# A nanobody against bacterial 7,8-dihydroneopterin aldolase

The target was bacterial 7,8-dihydroneopterin aldolase, an enzyme of folate synthesis. Every structure and binding effect described here was computed, and none was measured.

Target sequence: MDKILMKGMQFYGYHGVLQEEQILGQPFIIDIELYLPLSGAGINDSIDQTVHYGMVYEDVKAIVETRRFDLIEALAETIATEVLLNYPIVEEIKVQIQKPQAPVKGIFSYMGVEITRKR

Starting nanobody: QVQLQESGGGLVQPGGSLRLSCAASGRTDDALYMSWFRQAPGKEREFVAVAVWGGRFTFYADSVQGRFTVSRDDAKNTVYLQMNSLKPEDTAVYYCAILGWESADKLRAYWGQGTQVTVSS

This is the structural model for those sequences.
Amino acid sequence: MDKILMKGMQFYGYHGVLQEEQILGQPFIIDIELYLPLSGAGINDSIDQTVHYGMVYEDVKAIVETRRFDLIEALAETIATEVLLNYPIVEEIKVQIQKPQAPVKGIFSYMGVEITRKR
Amino acid sequence: QVQLQESGGGLVQPGGSLRLSCAASGRTDDALYMSWFRQAPGKEREFVAVAVWGGRFTFYADSVQGRFTVSRDDAKNTVYLQMNSLKPEDTAVYYCAILGWESADKLRAYWGQGTQVTVSS
Repeated sequence: MDKILMKGMQFYGYHGVLQEEQILGQPFIIDIELYLPLSGAGINDSIDQTVHYGMVYEDVKAIVETRRFDLIEALAETIATEVLLNYPIVEEIKVQIQKPQAPVKGIFSYMGVEITRKR
Repeated sequence: QVQLQESGGGLVQPGGSLRLSCAASGRTDDALYMSWFRQAPGKEREFVAVAVWGGRFTFYADSVQGRFTVSRDDAKNTVYLQMNSLKPEDTAVYYCAILGWESADKLRAYWGQGTQVTVSS
């Protein structure tokens, strides 16, 4: 199935179970894949047959920056649920959340979750 | 244990520039993340900028994006905040903070005492 890619979106949020995460915050990197047929929009050059990813970006930004969750699993679930609700043409969404500054002693690029949700 | 001292604040005209420094002392080799926050009178403390250890990742609040730059000098254990195109809305006490390991399993946030920045029209 065709998809829209929204990769590497960076936001600053206060999600986490540790008090230090909740007080200091940290960056989160969000990747989203929106699955929908794109042939109608492509053939007809019509915005009405696709999704405006700029609007999805702002919806995701608002969730990440203004809400607070203990678990990034819950953040990912909320993003998936609200995007599917607000953009009925989307059939499936994949949401990946990365914590490059996850409070784990060690050497890594990031810790994170990835979920997939269908309509 | 980590101790932080901010410096470089002062009075500046709108459109001007300042460079803040945050000197870290104590056990800084275990510090993971260094951040700048600010607090205007009567407002909550807010995030300004963060530099990930090793310089792989920086992030800025929307209100300062494109005007402020964070950097590190690891040899001096010092973090800098270069503030350009300053606006009256940038007036605040600026704090640096470090998230670091107090022990093998315990994480701690350390705060500086703050430095005043005043942008007067």

Residues are numbered sequentially along each chain, without an antibody numbering scheme.

In the starting model, binder F37, L99, A109 and W111 gathered around L24 on a target helix. Binder F47, V50, F57 and F59 covered the strands carrying target Q10, Y12 and P27. Binder Y33, V52, W101 and L107 met the target loop from Q101 to K105, and binder D62 formed a salt bridge with target K61. Each mutant was built on and compared with the reference, the best design up to that point.

## CDR1, CDR3 and the target helix

With L32Y+S35Y in CDR1, predicted affinity increased. Binder S35 had only grazed target Y12, whereas Y35 lay against target L24, and binder V50 lost its contact with Y12. Position 32 made no lasting contact as either residue. Covering more of the hydrophobic L24 is a plausible explanation, though the substitutions were not separated here. The mutant became the reference.

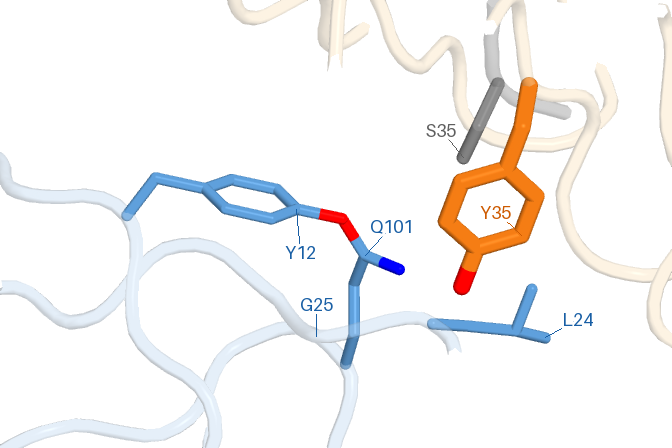
Binder S35Y near target Y12, L24, G25 and Q101, with the old side chain gray, the new one orange and target residues blue. In every panel, a dashed line is a polar contact in that particular model; some don't hold up in repeat predictions, and the text doesn't count them.

A109I in CDR3 raised computed binding. The alanine had hardly reached target L24, while isoleucine rested against E20, I23 and L24. The larger branched side chain probably filled space along the helix and buried more nonpolar surface. I109 was carried forward.

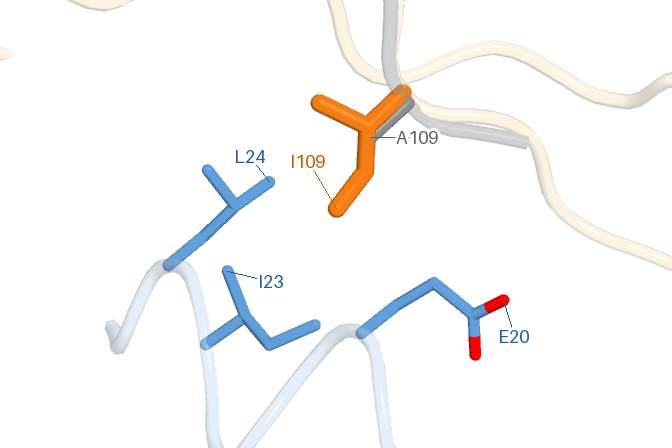
Binder A109I beside target E20, I23 and L24.

## The target loop and the edges of the interface

Y33W+W101E underperformed in silico. Binder W33 kept the tyrosine's contact with target Q101 and added P103. Binder Y35 gained a hydrogen bond to the backbone of target G25, and binder V52 met Q101. However, where binder W101 had covered target P103, V104 and K105, glutamate reached only K105, with which it formed a salt bridge. The lost aromatic cover may have outweighed these gains, and the reference stood.

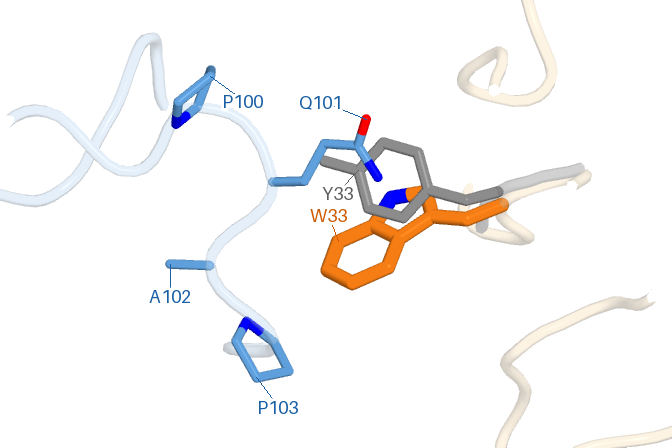
Binder Y33W beside target P100, Q101, A102 and P103.

G100V+R108S in CDR3 was predicted to bind more tightly. Neither position touched the target consistently before or after, so the contacts do not explain the gain. Both substitutions entered the reference.

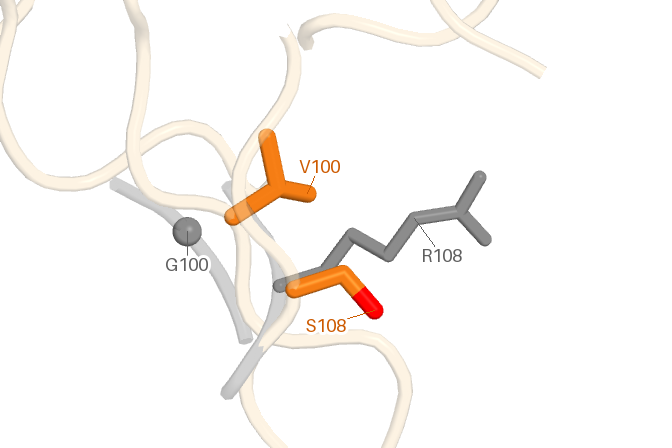
Binder R108S and G100V, with no target residue close enough to be drawn.

G55D in CDR2 left computed binding about the same. Neither glycine nor aspartate held a contact with the target, and G55 stayed.

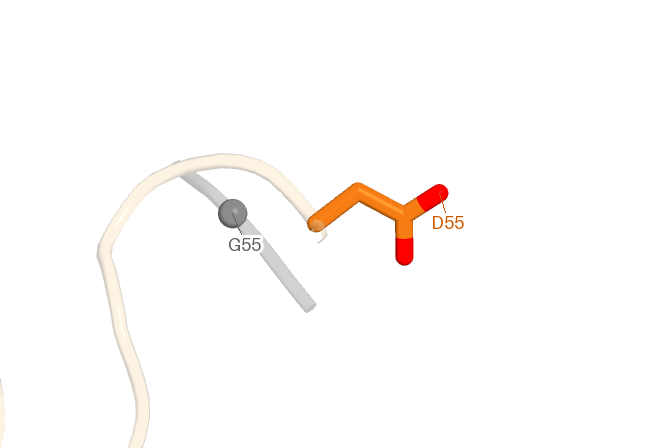
Binder G55D, with no target residue near enough to show.

## CDR1 and CDR2 around target L24, P27 and Q101

For Y35S+W53F, predicted affinity decreased sharply. Serine gave up the contact of binder Y35 with target L24, and position 53 stayed off the target with either ring. Binder Y33 gained a hydrogen bond to the backbone of target G25, and binder V52 touched target Q101. Uncovering L24 probably contributed, but an indirect effect of W53F could not be excluded. The pair was dropped.

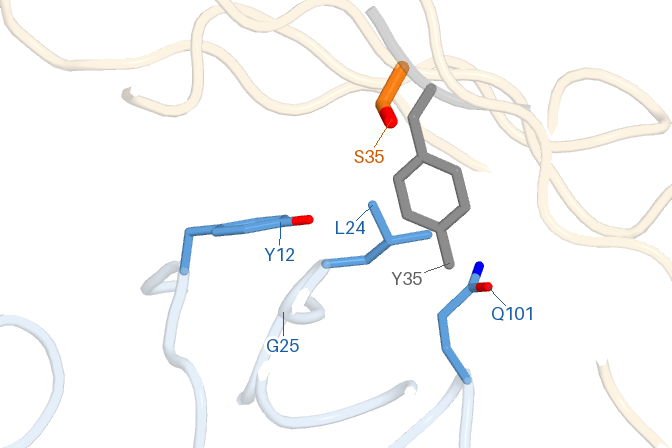
Binder Y35S near target Y12, L24, G25 and Q101.

Y33A+V52Y outperformed the reference in silico. Alanine surrendered the contact of binder Y33 with target Q101, while Y52 reached both P27 and Q101, which the valine had not held in the reference. Binder Y32 now hydrogen-bonded to the Q101 backbone, and binder L107 settled against target P103. Removing one ring may have made room for another that sat better against the proline. The two were kept together.

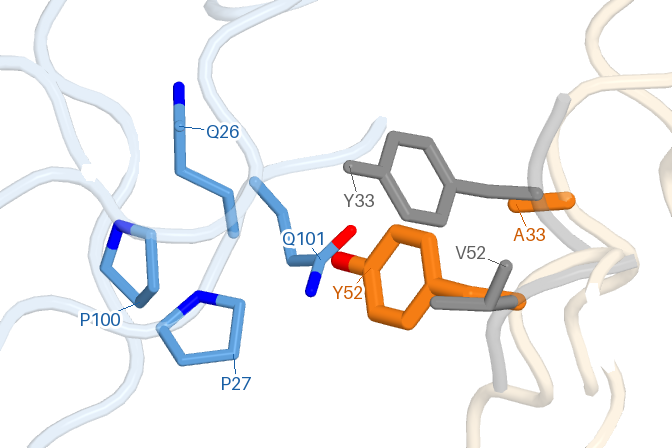
Binder V52Y and Y33A near target Q26, P27, P100 and Q101.

On this new reference, G55D made no appreciable difference to predicted affinity. Unlike glycine, the aspartate hydrogen-bonded to target Q101, but such a bond may only replace one with water. It was not adopted.

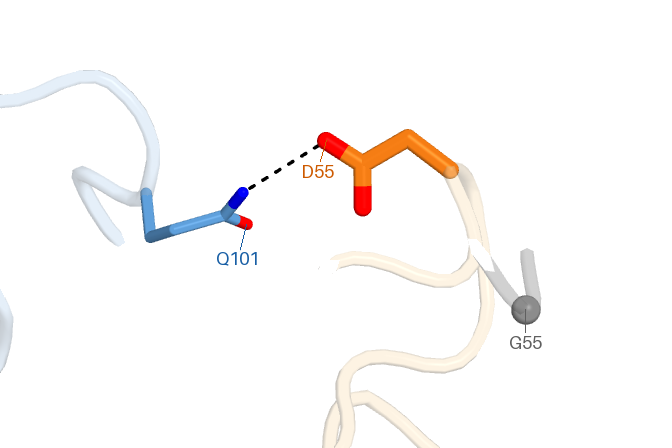
Binder G55D beside target Q101, with the old binder laid onto the new pose.

## CDR3 and CDR2 along the helix and loop

Computed binding went far down with L99I+W101L. Binder I99 still touched target L24 but lost the leucine's contact with E20. Binder L101 retained only K105 from the tryptophan's span of target P103, V104 and K105. The interface thinned at both helix and loop, so the loss could not be assigned to either substitution, and neither was kept.

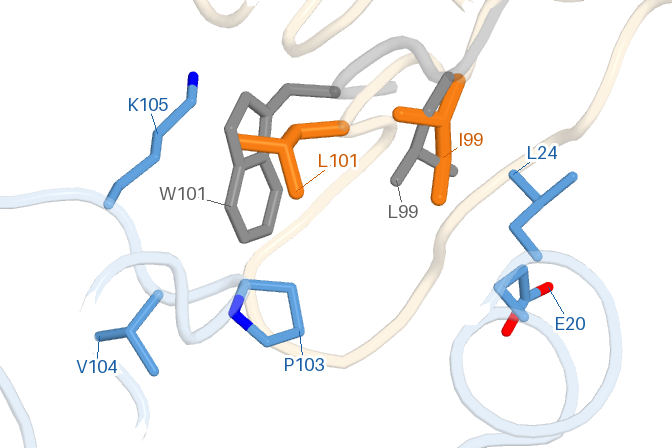
Binder W101L and L99I with target E20, L24, P103, V104 and K105.

Y52W was inferior by the score. Tryptophan stayed against target Q101 but lost P27, while binder Y32 gained a packing contact with Q101. The larger ring apparently fitted this spot less well, and Y52 remained.

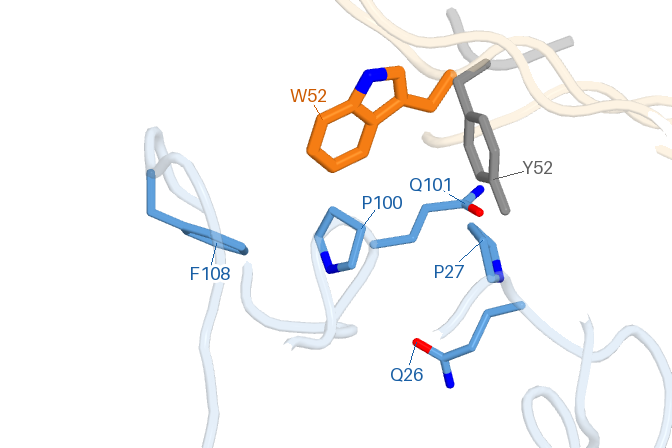
Binder Y52W among target Q26, P27, P100, Q101 and F108.

R56G in CDR2 was predicted to bind about as tightly as the reference. The arginine had hydrogen-bonded to the backbone of target F108 in the starting model, but had no persistent contact in the reference, and glycine made none either. R56 was retained.

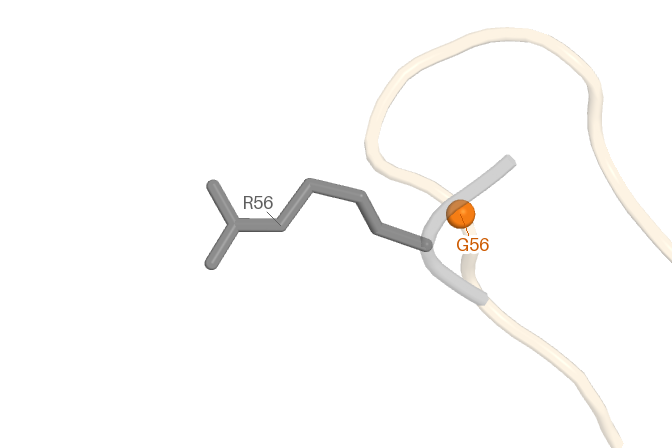
Binder R56G, with no target residue within drawing distance.

## CDR1 and CDR2 between the helix and loop

Y35S alone lowered predicted affinity. Serine again lost the contact with target L24, and this time no other substitution could account for the outcome. That supported a role for the binder's ring in covering L24, and Y35 stayed.

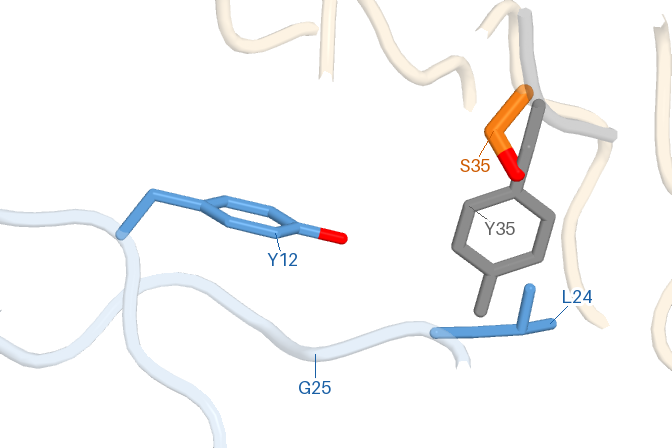
Binder Y35S near target Y12, L24 and G25.

The Y52R+W101D mutant was predicted to bind more weakly. Binder R52 lay along target Q101 and hydrogen-bonded to it, but missed P27. Binder D101 formed a salt bridge with target K105 while leaving P103 and V104. Binder Y32 traded its hydrogen bonds to the backbone of target Q101 and A102 for contact with P103 and V104, and binder F57 met target P100. Charged groups seemed poor replacements for these rings, and the mutant was set aside.

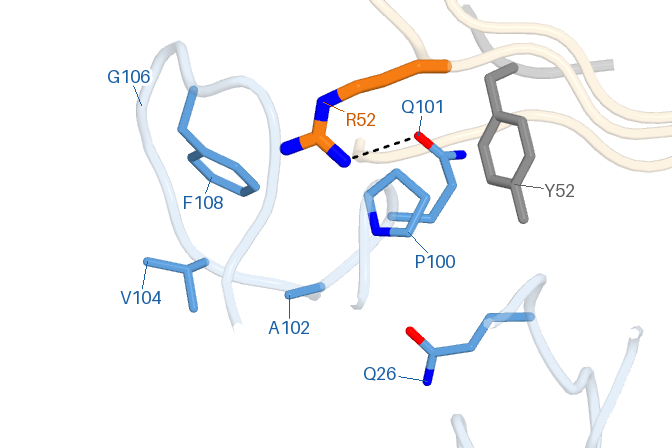
Binder Y52R with target Q26, P100, Q101, A102, V104, G106 and F108.

With Y32H+R56G, computed binding held level. Binder Y32 had hydrogen-bonded to the backbone of target Q101 and A102 and to the Q101 side chain, whereas histidine kept only the Q101 backbone bond. Position 56 remained off the target. The lost bonds apparently mattered little, and the reference was unchanged.

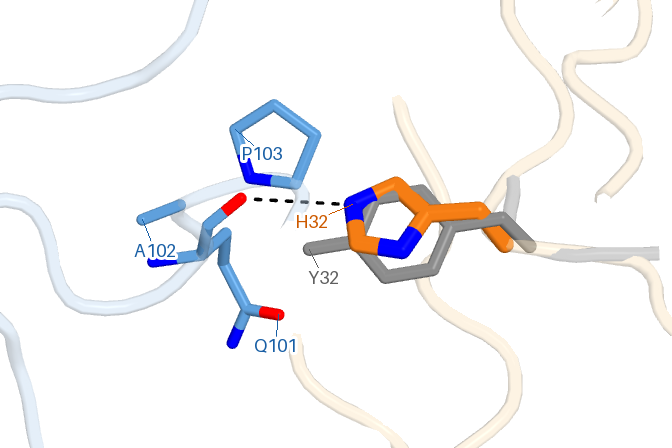
Binder Y32H beside target Q101, A102 and P103.

Y52L+S108N underperformed in silico. Binder L52 touched target Q101 but not P27, and position 108 only brushed target E20 as either residue. Binder Y32 gained packing against Q101 and Y35 a hydrogen bond to it, while binder L107 left target P103. Losing P27 fitted the other replacements of Y52, although S108N may have contributed. Neither was carried forward.

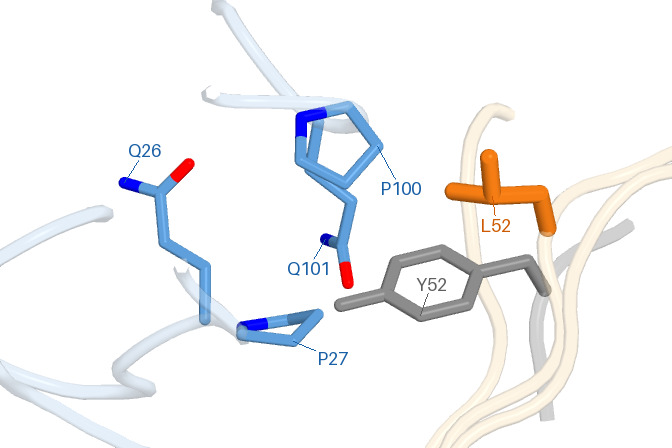
Binder Y52L near target Q26, P27, P100 and Q101.

Y32H+A104Y was on a par with the reference by the score. Histidine again preserved only the bond to the backbone of target Q101. Binder position 104 skimmed target K105 as either alanine or tyrosine, so the added ring found little to hold. The reference stood.

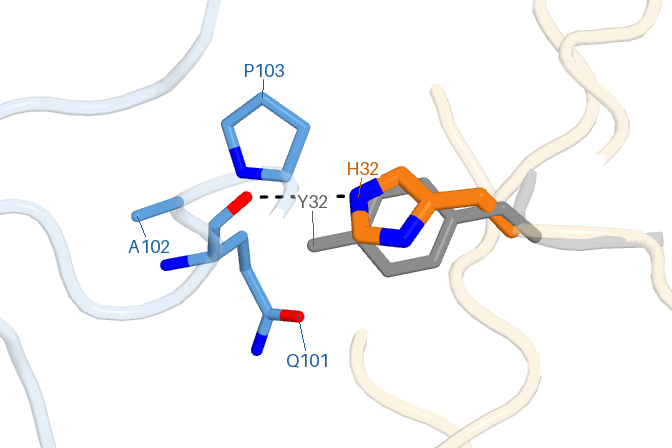
Binder Y32H with target Q101, A102 and P103.

## The best design and what the predictions favor

The best design carried L32Y+Y33A+S35Y+V52Y+G100V+R108S+A109I. It was predicted to bind far more tightly than the start, with a confidently modelled interface.

Final nanobody: QVQLQESGGGLVQPGGSLRLSCAASGRTDDAYAMYWFRQAPGKEREFVAVAYWGGRFTFYADSVQGRFTVSRDDAKNTVYLQMNSLKPEDTAVYYCAILVWESADKLSIYWGQGTQVTVSS

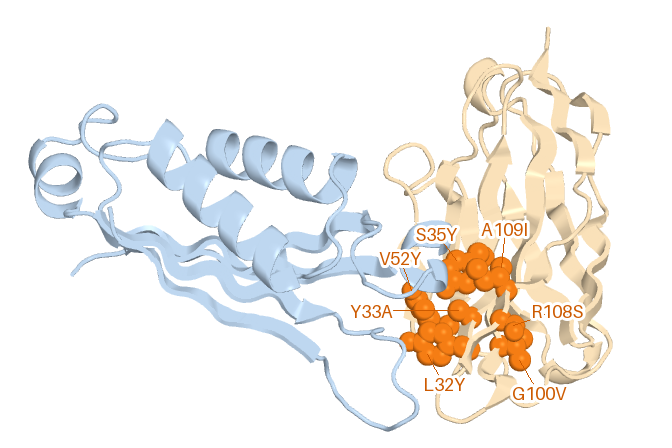
The final complex, with the target pale blue, the binder pale orange and side chains that differ from the start as orange spheres.

At the target helix, the predictions favor hydrophobic enclosure of L24 by binder Y35, F37, L99, I109 and W111. Single substitutions supported tyrosine over serine at 35 and isoleucine over alanine at 109. On the strands, binder F47, F57 and F59 supplied aromatic cover for target Q10, Y12 and P27, though they were never varied. Also untested were the salt bridges from binder D30 to target K105 and from binder D62 to target K61, the latter close to the like charge of target E65.

Between target P27 and Q101, the predictions favor tyrosine at binder position 52, which arrived together with alanine at 33. Across target P103 to K105, they favor the broad ring of binder W101. Binder position 32 accepted either tyrosine or histidine as a partner for the Q101 backbone, and the changes tried at 55, 56 and 104 had little predicted effect.

The changes to avoid are shrinking Y35, replacing Y52 with a residue that misses P27, and exchanging W101 for a smaller or acidic side chain. Every mutant that did so had lower predicted affinity, though most carried a second substitution, and new hydrogen bonds or salt bridges did not make up the difference.